# Varying an antibody Fv against a HigA family antidote protein

Target, an addiction module antidote protein of the HigA family from Bacteroidota: MANVFDKEGNEFRTPIAFHPGEFLLEEVEERGLKKTDFAKSIGMLPGNLSELFKGKRNINARIAVKLEIALGISAEYWLGLQSVYDLTIAREMEQV

Starting antibody Fv: VH: EVTLKESGPALVKPTQTLTLTCTFSGFPLNDPVEKVGWIRQPPGKALEWLANILADDSKVYNPSLKNRLTISKDTSKNQVVLTMTNMDPVDTATYYCARGIVFWFDVWGQGTMVTVSS VL: DIQMTQSPSSLSASVGDRVTITCLASEDKKIYVAWYQQKPGKAPKLLIYAASILESGVPSRFSGSGSGTDYTLTISSLQPEDFATYYCQQSRNDRLTFGGGTKVEIK

The predicted pose of the binder on its target:
Amino acid sequence: MANVFDKEGNEFRTPIAFHPGEFLLEEVEERGLKKTDFAKSIGMLPGNLSELFKGKRNINARIAVKLEIALGISAEYWLGLQSVYDLTIAREMEQV
Amino acid sequence: EVTLKESGPALVKPTQTLTLTCTFSGFPLNDPVEKVGWIRQPPGKALEWLANILADDSKVYNPSLKNRLTISKDTSKNQVVLTMTNMDPVDTATYYCARGIVFWFDVWGQGTMVTVSS
Amino acid sequence: DIQMTQSPSSLSASVGDRVTITCLASEDKKIYVAWYQQKPGKAPKLLIYAASILESGVPSRFSGSGSGTDYTLTISSLQPEDFATYYCQQSRNDRLTFGGGTKVEIK
């Protein structure tokens, strides 16, 4: 959920709703990795990786393990990012 | 109810190895987002994170201390163990263990004071 | 790793005052921020997680906000039990850094 409104009707984006793909994109860029090579290394089509970066595709356990192998960052970290995102969106929808 | 309790020596001589045990209850440490972490606090100073251990046995260390730290667990005993080598008087601190959920520590032990002196 | 610069390091305030504590991240990277309260001789207590979400049982006078590099903890009307030291904590790539702490004292 990219757009949220406050009680006064003003549109804003809450920073606590970062999709894990945004964190992954930052990490890939910080390491200077080529996106097409990275997609291959984690068994993803480049288009699917692009969707993940844009928050249109979620991280599941299988991808999380591949990210751990490729980046040395635990699968639990990636699943945690997904969980925070999903729960935050779900909780905000219950309050609106 | 989730609880954690630190145990270990109150006094350690310089150069010795510190071993601290965290005994926890109320969670089995089997959820992928659960972890146990160690945090220390020198008297009158800020909190410093030391290490985390996750349910899958993944370990993450504070980079400035990683050559001195070893974390391990025995979930059959509900224990997490921290070992810190080559202790120095500057390592004098209260050492806490804490349950982590995702990226923050929601339950903390009471802490154990460790003094490093001759 | 991302450092958190917390300010002020201490402050004096009266019951009923609005108190604001700030943490600045050293890099404009995506992080999750938590806030802890610590009373003398006690373990820290989680107040706020994910920058703005109150932990269960935390009074509504506490609030957190911020994004990018700037994060704040606000106490809307300071109560006697709120005199404590407050810490921010960031998390990124499974590594954590605490701010230096802010001691809130009675005026």

The site is mostly helical. It combines an acidic stretch (Glu22, Glu26, Glu27, Glu30) with a largely nonpolar patch (Phe23, Tyr77, Gly80, Leu81, Val84), bordered by Ser74 and Glu76.

Binder residues are marked HC (heavy chain) or LC (light chain), and unmarked residues belong to the target. Numbering is sequential along each chain rather than by an antibody scheme. All structures and binding effects here are computed, not measured. The starting design is the first running best.

## LC p.Ala50Tyr

What follows when a small CDR-L2 side chain becomes a large ring?

Prediction: The mutant is far less likely to bind, by the model. LC Ala50 rests against Ile16, whereas the tyrosine version cannot be placed reliably on the target. Crowding is a plausible cause.

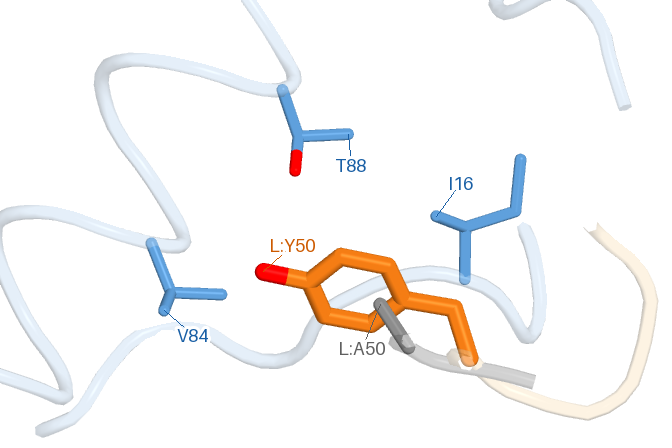
LC p.Ala50Tyr beside Ile16, Val84 and Thr88, with the old side chain gray, the new one orange and target residues blue. Dashes in these pictures mark polar contacts in a single prediction; a bond that most other predictions lack is treated as absent in the text.

## HC p.Pro32Ala + HC p.Asp56Asn

How does the binder fare without a CDR-H1 proline and a CDR-H2 charge?

Prediction: By the model, it is about as likely to bind, and neither mutation is kept. HC Asp56 lies near the similarly negative Glu68 and Glu76, while neutral asparagine hydrogen-bonds to Glu76. HC position 32 only grazes Glu76 either way. The apparently better chemistry brings this pair no net gain.

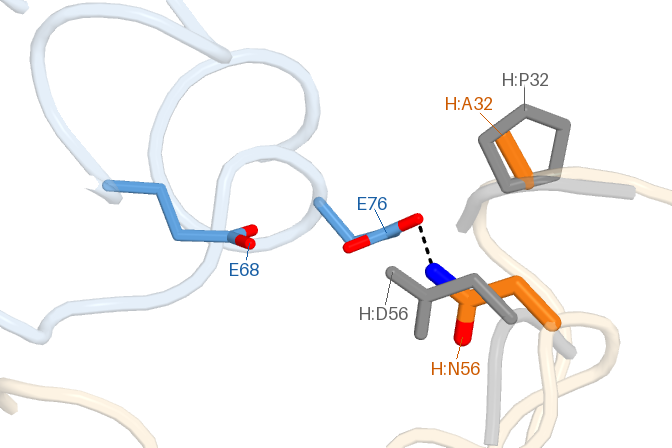
HC p.Pro32Ala + HC p.Asp56Asn with Glu68 and Glu76.

## LC p.Tyr32Phe

What is the effect of removing this CDR-L1 hydroxyl?

Prediction: The model finds the mutant less likely to bind. LC Tyr32 lies against Ile16, Phe23, Leu81 and Val84. Phenylalanine could in principle do likewise, but no dependable binding arrangement emerges, so the contacts leave the loss unexplained.

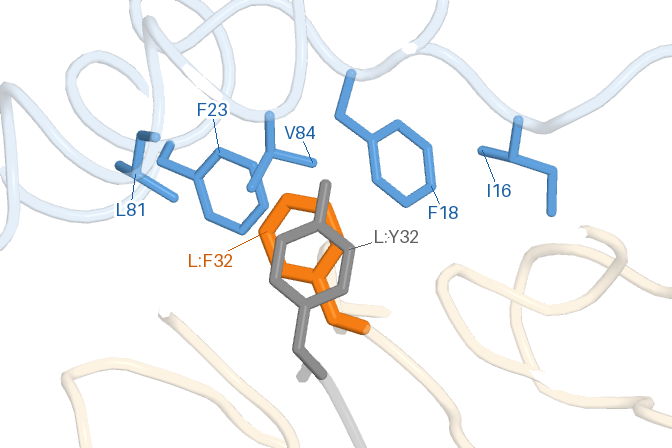
LC p.Tyr32Phe among Ile16, Phe18, Phe23, Leu81 and Val84.

## HC p.Phe103Met

What happens when a flexible side chain replaces this CDR-H3 ring?

Prediction: The modelled likelihood of binding is essentially unchanged, and phenylalanine stays. HC Phe103 covers Tyr77, Gly80, Leu81 and Val84. Methionine reaches all but Gly80, and LC Tyr32 picks up Phe18, which may compensate.

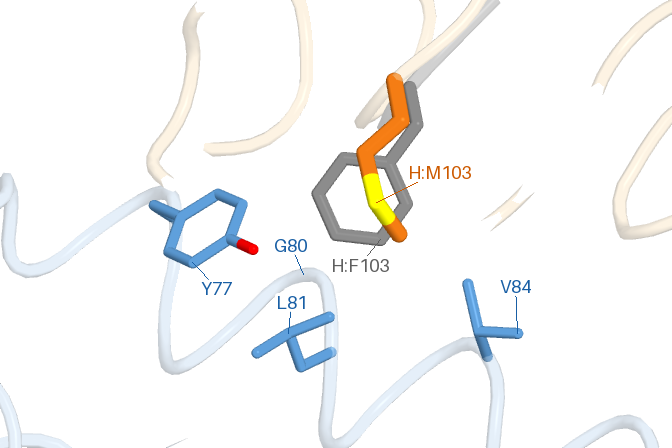
HC p.Phe103Met with Tyr77, Gly80, Leu81 and Val84.

## LC p.Lys29Arg

Does it matter which positive residue occupies this CDR-L1 position?

Prediction: With arginine, the binder is much less likely to bind, by the model. LC Lys29 leans on Glu26, but the mutant has no trustworthy placement to compare. Charge is conserved, which suggests that side-chain shape matters here.

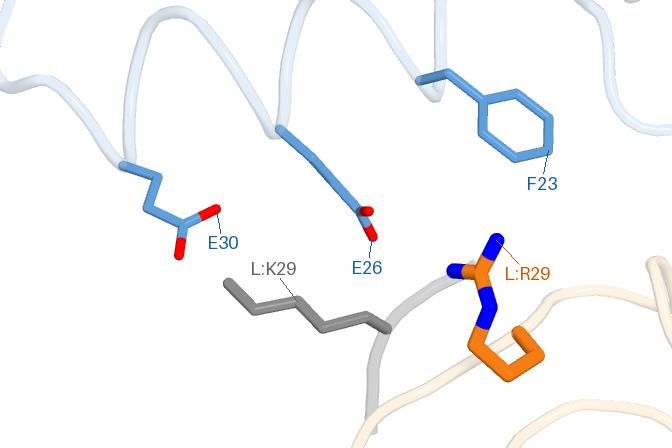
LC p.Lys29Arg laid onto the earlier design's pose, near Phe23, Glu26 and Glu30.

## LC p.Tyr32Met

How does methionine compare with tyrosine against the nonpolar patch?

Prediction: This mutant is more likely to bind, by the model, and becomes the running best. Methionine keeps Phe23, Leu81 and Val84 but gives up Ile16. Nearby, LC Glu27 no longer sits close to the like-charged Glu30 and LC Lys29 gains contact with it, although LC Lys30 loses its Glu22 contact and Glu26 salt bridge. Since phenylalanine fares poorly, flexibility is a likelier explanation than removal of the hydroxyl.

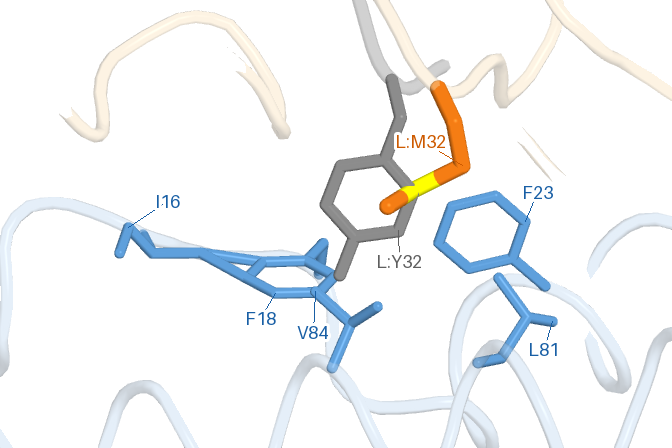
LC p.Tyr32Met among Ile16, Phe18, Phe23, Leu81 and Val84.

## HC p.Leu54Arg + HC p.Asp56Ser

What comes of adding a positive charge to CDR-H2 while removing a negative one?

Prediction: Binding becomes more likely in the model, and both mutations join the running best. HC Arg54 lies against Glu76 as leucine does, and HC Ser56 replaces a like-charge approach to Glu76 with a hydrogen bond. LC Asp94 also gains contact with Tyr77. Reduced repulsion may contribute, but neither mutation can be credited alone.

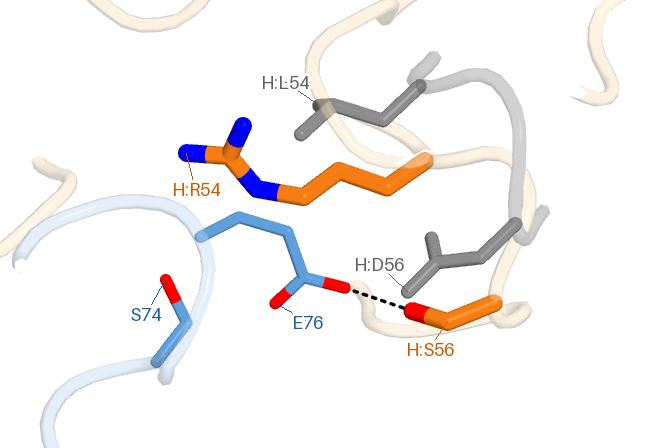
HC p.Leu54Arg + HC p.Asp56Ser with Ser74 and Glu76.

## LC p.Ile31Leu

Does moving a side-chain branch in CDR-L1 make a difference?

Prediction: The model rates the mutant more likely to bind, so it becomes the running best. Both isomers merely brush Phe23, but neighboring LC Lys30 regains its contact with Glu22. The benefit may be indirect, through how the loop sits.

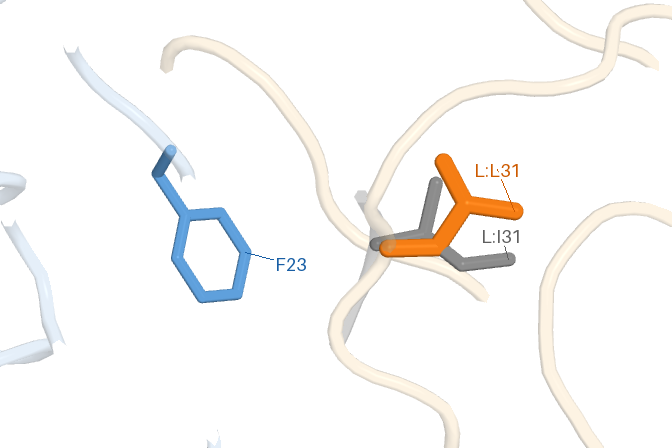
LC p.Ile31Leu beside Phe23.

## LC p.Ser52Leu

What does a larger, nonpolar residue do at this CDR-L2 position?

Prediction: It makes the mutant far less likely to bind, by the model. LC Ser52 hardly reaches Pro15, and with leucine the complex is too uncertain to interpret. Such a marginal contact does not explain so large a drop.

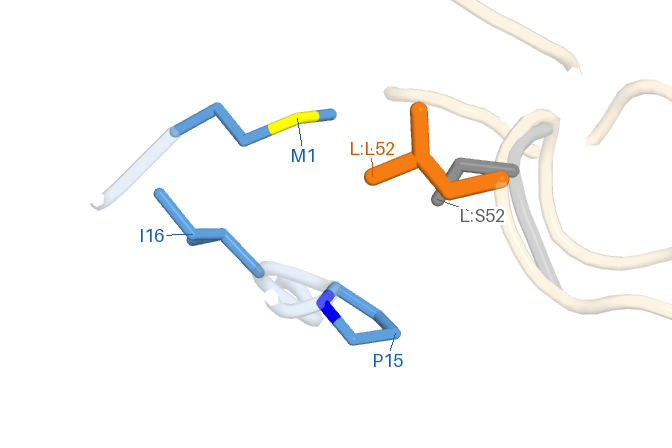
LC p.Ser52Leu laid onto the earlier design's pose, near Met1, Pro15 and Ile16.

## LC p.Asn93Leu + LC p.Asp94Thr

How does a less polar CDR-L3 fare?

Prediction: By the model, this mutant is less likely to bind. LC Asn93 hydrogen-bonds to Glu27, touches Ile73 and makes a backbone hydrogen bond with Tyr77, while LC Asp94 hydrogen-bonds to the side chain and backbone of Ser74. The mutant docks differently, with leucine against Glu22 and Glu26 and threonine against Glu26. The polar pair probably helps set the binder's orientation.

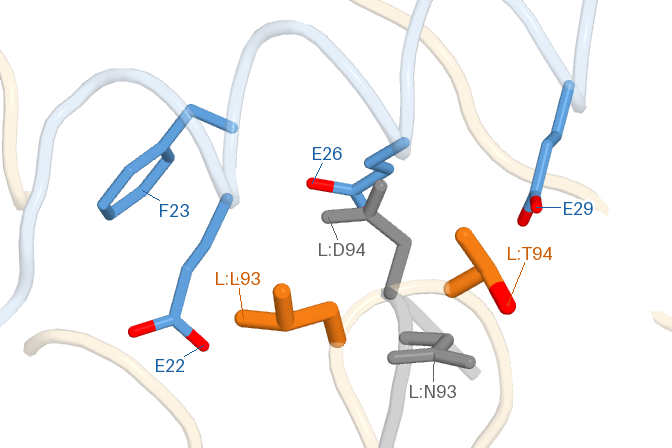
LC p.Asn93Leu + LC p.Asp94Thr with Glu22, Phe23, Glu26 and Glu29, the old binder laid onto the new pose.

## HC p.Asn30Ser + LC p.Asn93Met

What results from replacing an asparagine in each chain?

Prediction: Binding is much less likely, according to the model. HC position 30 makes no lasting target contact in either form. LC Met93 keeps the backbone bond with Tyr77 and lies against Glu27, Ile73, Tyr77 and Trp78, but the Glu27 hydrogen bond disappears. HC Val33 loses Leu79, and HC Val102 trades Glu76 and Tyr77 for Gly80. The missing hydrogen bond may matter, though neither mutation is isolated.

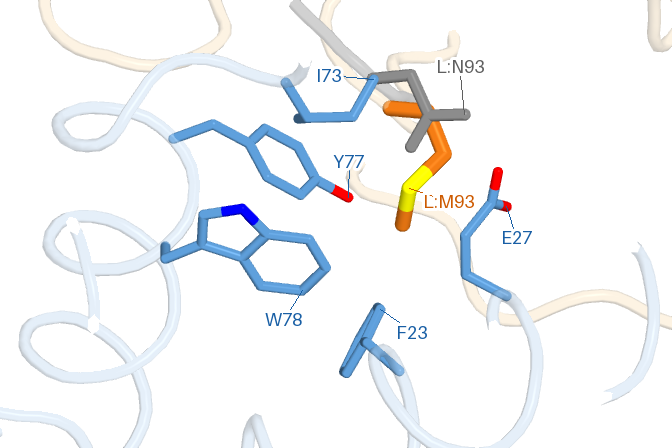
LC p.Asn93Met with Phe23, Glu27, Ile73, Tyr77 and Trp78.

## HC p.Phe103Leu

How does leucine compare with the CDR-H3 phenylalanine?

Prediction: The leucine mutant is far less likely to bind, by the model. Where the ring spans Tyr77, Gly80, Leu81 and Val84, leucine only skims Tyr77 and Leu81. The binder shifts, separating HC Val33 from Leu79 and HC Val102 from Glu76, and HC Arg54 loses a hydrogen bond to Ser74. Leucine seems too short for this surface.

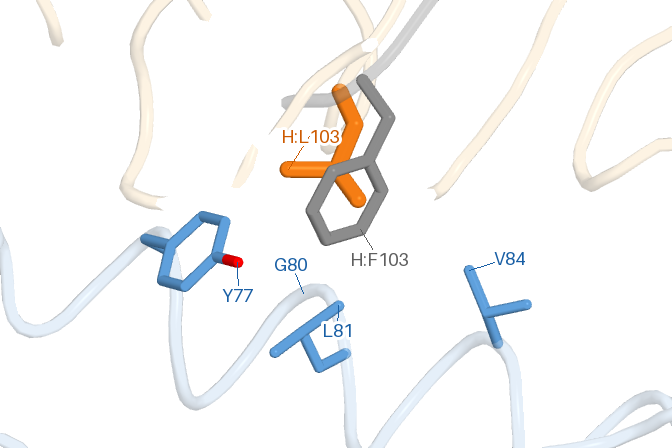
HC p.Phe103Leu with Tyr77, Gly80, Leu81 and Val84.

## HC p.Arg54Phe

What happens when a ring replaces the positive charge beside Glu76?

Prediction: The model judges the mutant more likely to bind, making it the running best. Phenylalanine gives up arginine's hydrogen bond to Ser74 but stays against Glu76, and HC Ser58 gains a hydrogen bond to that glutamate. A positive charge appears unnecessary here; the ring may cover the carbon portion of Glu76 while serines engage its carboxylate.

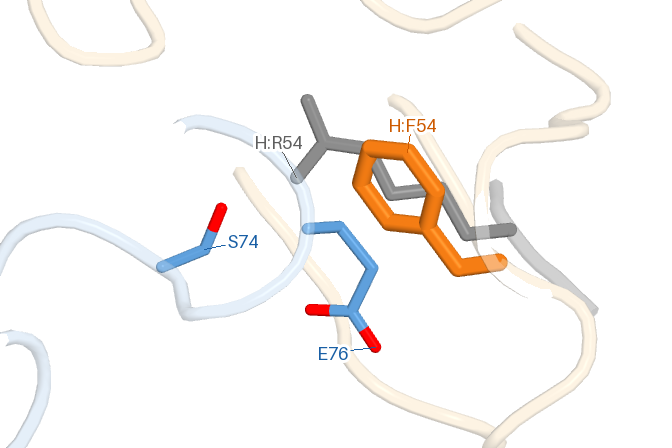
HC p.Arg54Phe with Ser74 and Glu76.

## HC p.Phe103Leu alongside HC Phe54

What does leucine at HC position 103 do in this background?

Prediction: It leaves the mutant less likely to bind, by the model. Leucine now rests on Tyr77 and Leu81 but misses Gly80 and Val84. HC Val102 exchanges Glu76 for Val84 and LC Met32 gains Phe23, apparently without making up for the ring.

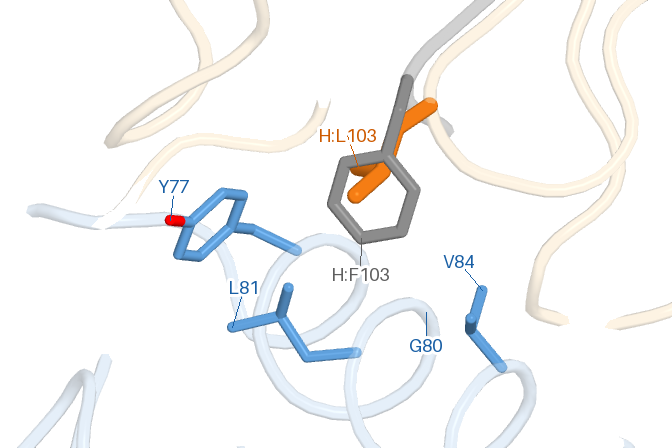
HC p.Phe103Leu beside Tyr77, Gly80, Leu81 and Val84.

## LC p.Lys30His

How does histidine compare with lysine next to the acidic stretch?

Prediction: The two are about equally likely to bind in the model, and lysine stays. Both contact Phe18, Glu22, Phe23 and Glu26 and make a backbone hydrogen bond with Glu26, to which histidine adds another hydrogen bond. Histidine is usually neutral, so fit may count for more than charge here.

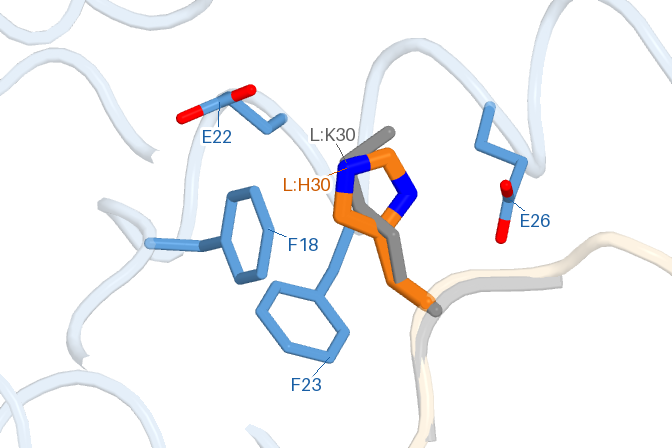
LC p.Lys30His with Phe18, Glu22, Phe23 and Glu26.

## HC p.Phe103Met alongside HC Phe54

What does methionine at HC position 103 do in the current running best?

Prediction: Here the mutant is far less likely to bind, by the model. Methionine retains Tyr77, Gly80 and Leu81 but loses Val84, which it does reach in the starting design, where the mutation is neutral. That may account for part of the drop, and the contrast shows that a mutation's effect can depend on its background.

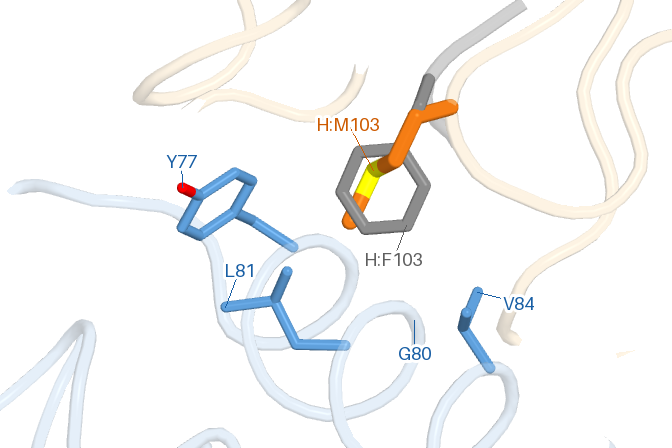
HC p.Phe103Met beside Tyr77, Gly80, Leu81 and Val84.

## The overall best design

The top-ranked sequence: VH: EVTLKESGPALVKPTQTLTLTCTFSGFPLNDPVEKVGWIRQPPGKALEWLANIFASDSKVYNPSLKNRLTISKDTSKNQVVLTMTNMDPVDTATYYCARGIVFWFDVWGQGTMVTVSS VL: DIQMTQSPSSLSASVGDRVTITCLASEDKKLMVAWYQQKPGKAPKLLIYAASILESGVPSRFSGSGSGTDYTLTISSLQPEDFATYYCQQSRNDRLTFGGGTKVEIK

Relative to the start, it carries HC p.Leu54Phe + HC p.Asp56Ser + LC p.Ile31Leu + LC p.Tyr32Met. By the model, it is far more likely to bind, and its interface is predicted with confidence.

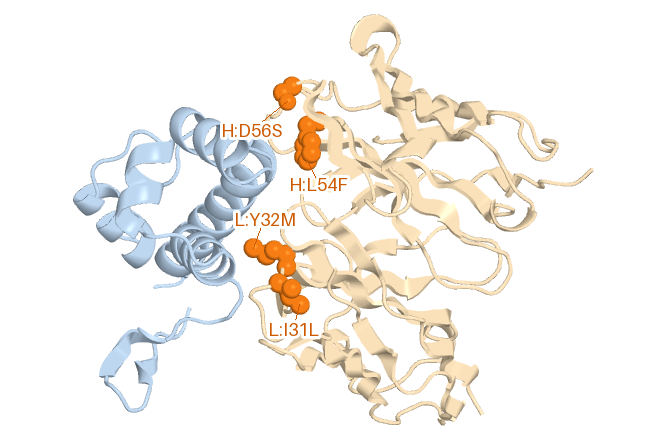
The whole final complex, with the target pale blue, the binder pale orange and side chains that differ from the start as orange spheres.

## What this target wants from a binder

On the nonpolar patch, the predictions favor phenylalanine at HC position 103, reaching from Tyr77 to Val84, and flexible methionine at LC position 32, with leucine beside it at LC position 31. Around Glu76, they favor an uncharged combination: HC Phe54 for packing, with HC Ser56 and HC Ser58 for hydrogen bonds.

Along the acidic stretch, the favored design keeps LC Lys29 and LC Arg92 for salt bridges, while LC position 30 accepts lysine or histidine. Polar LC Asn93 and LC Asp94 supply hydrogen bonds to Glu27 and Ser74.

The predictions argue against bulky replacements for LC Ala50 and LC Ser52, arginine at LC position 29, phenylalanine at LC position 32, and leucine or methionine at HC position 103 of the best design. Nonpolar replacements for LC Asn93 also look unfavorable, though they appear only in paired mutations.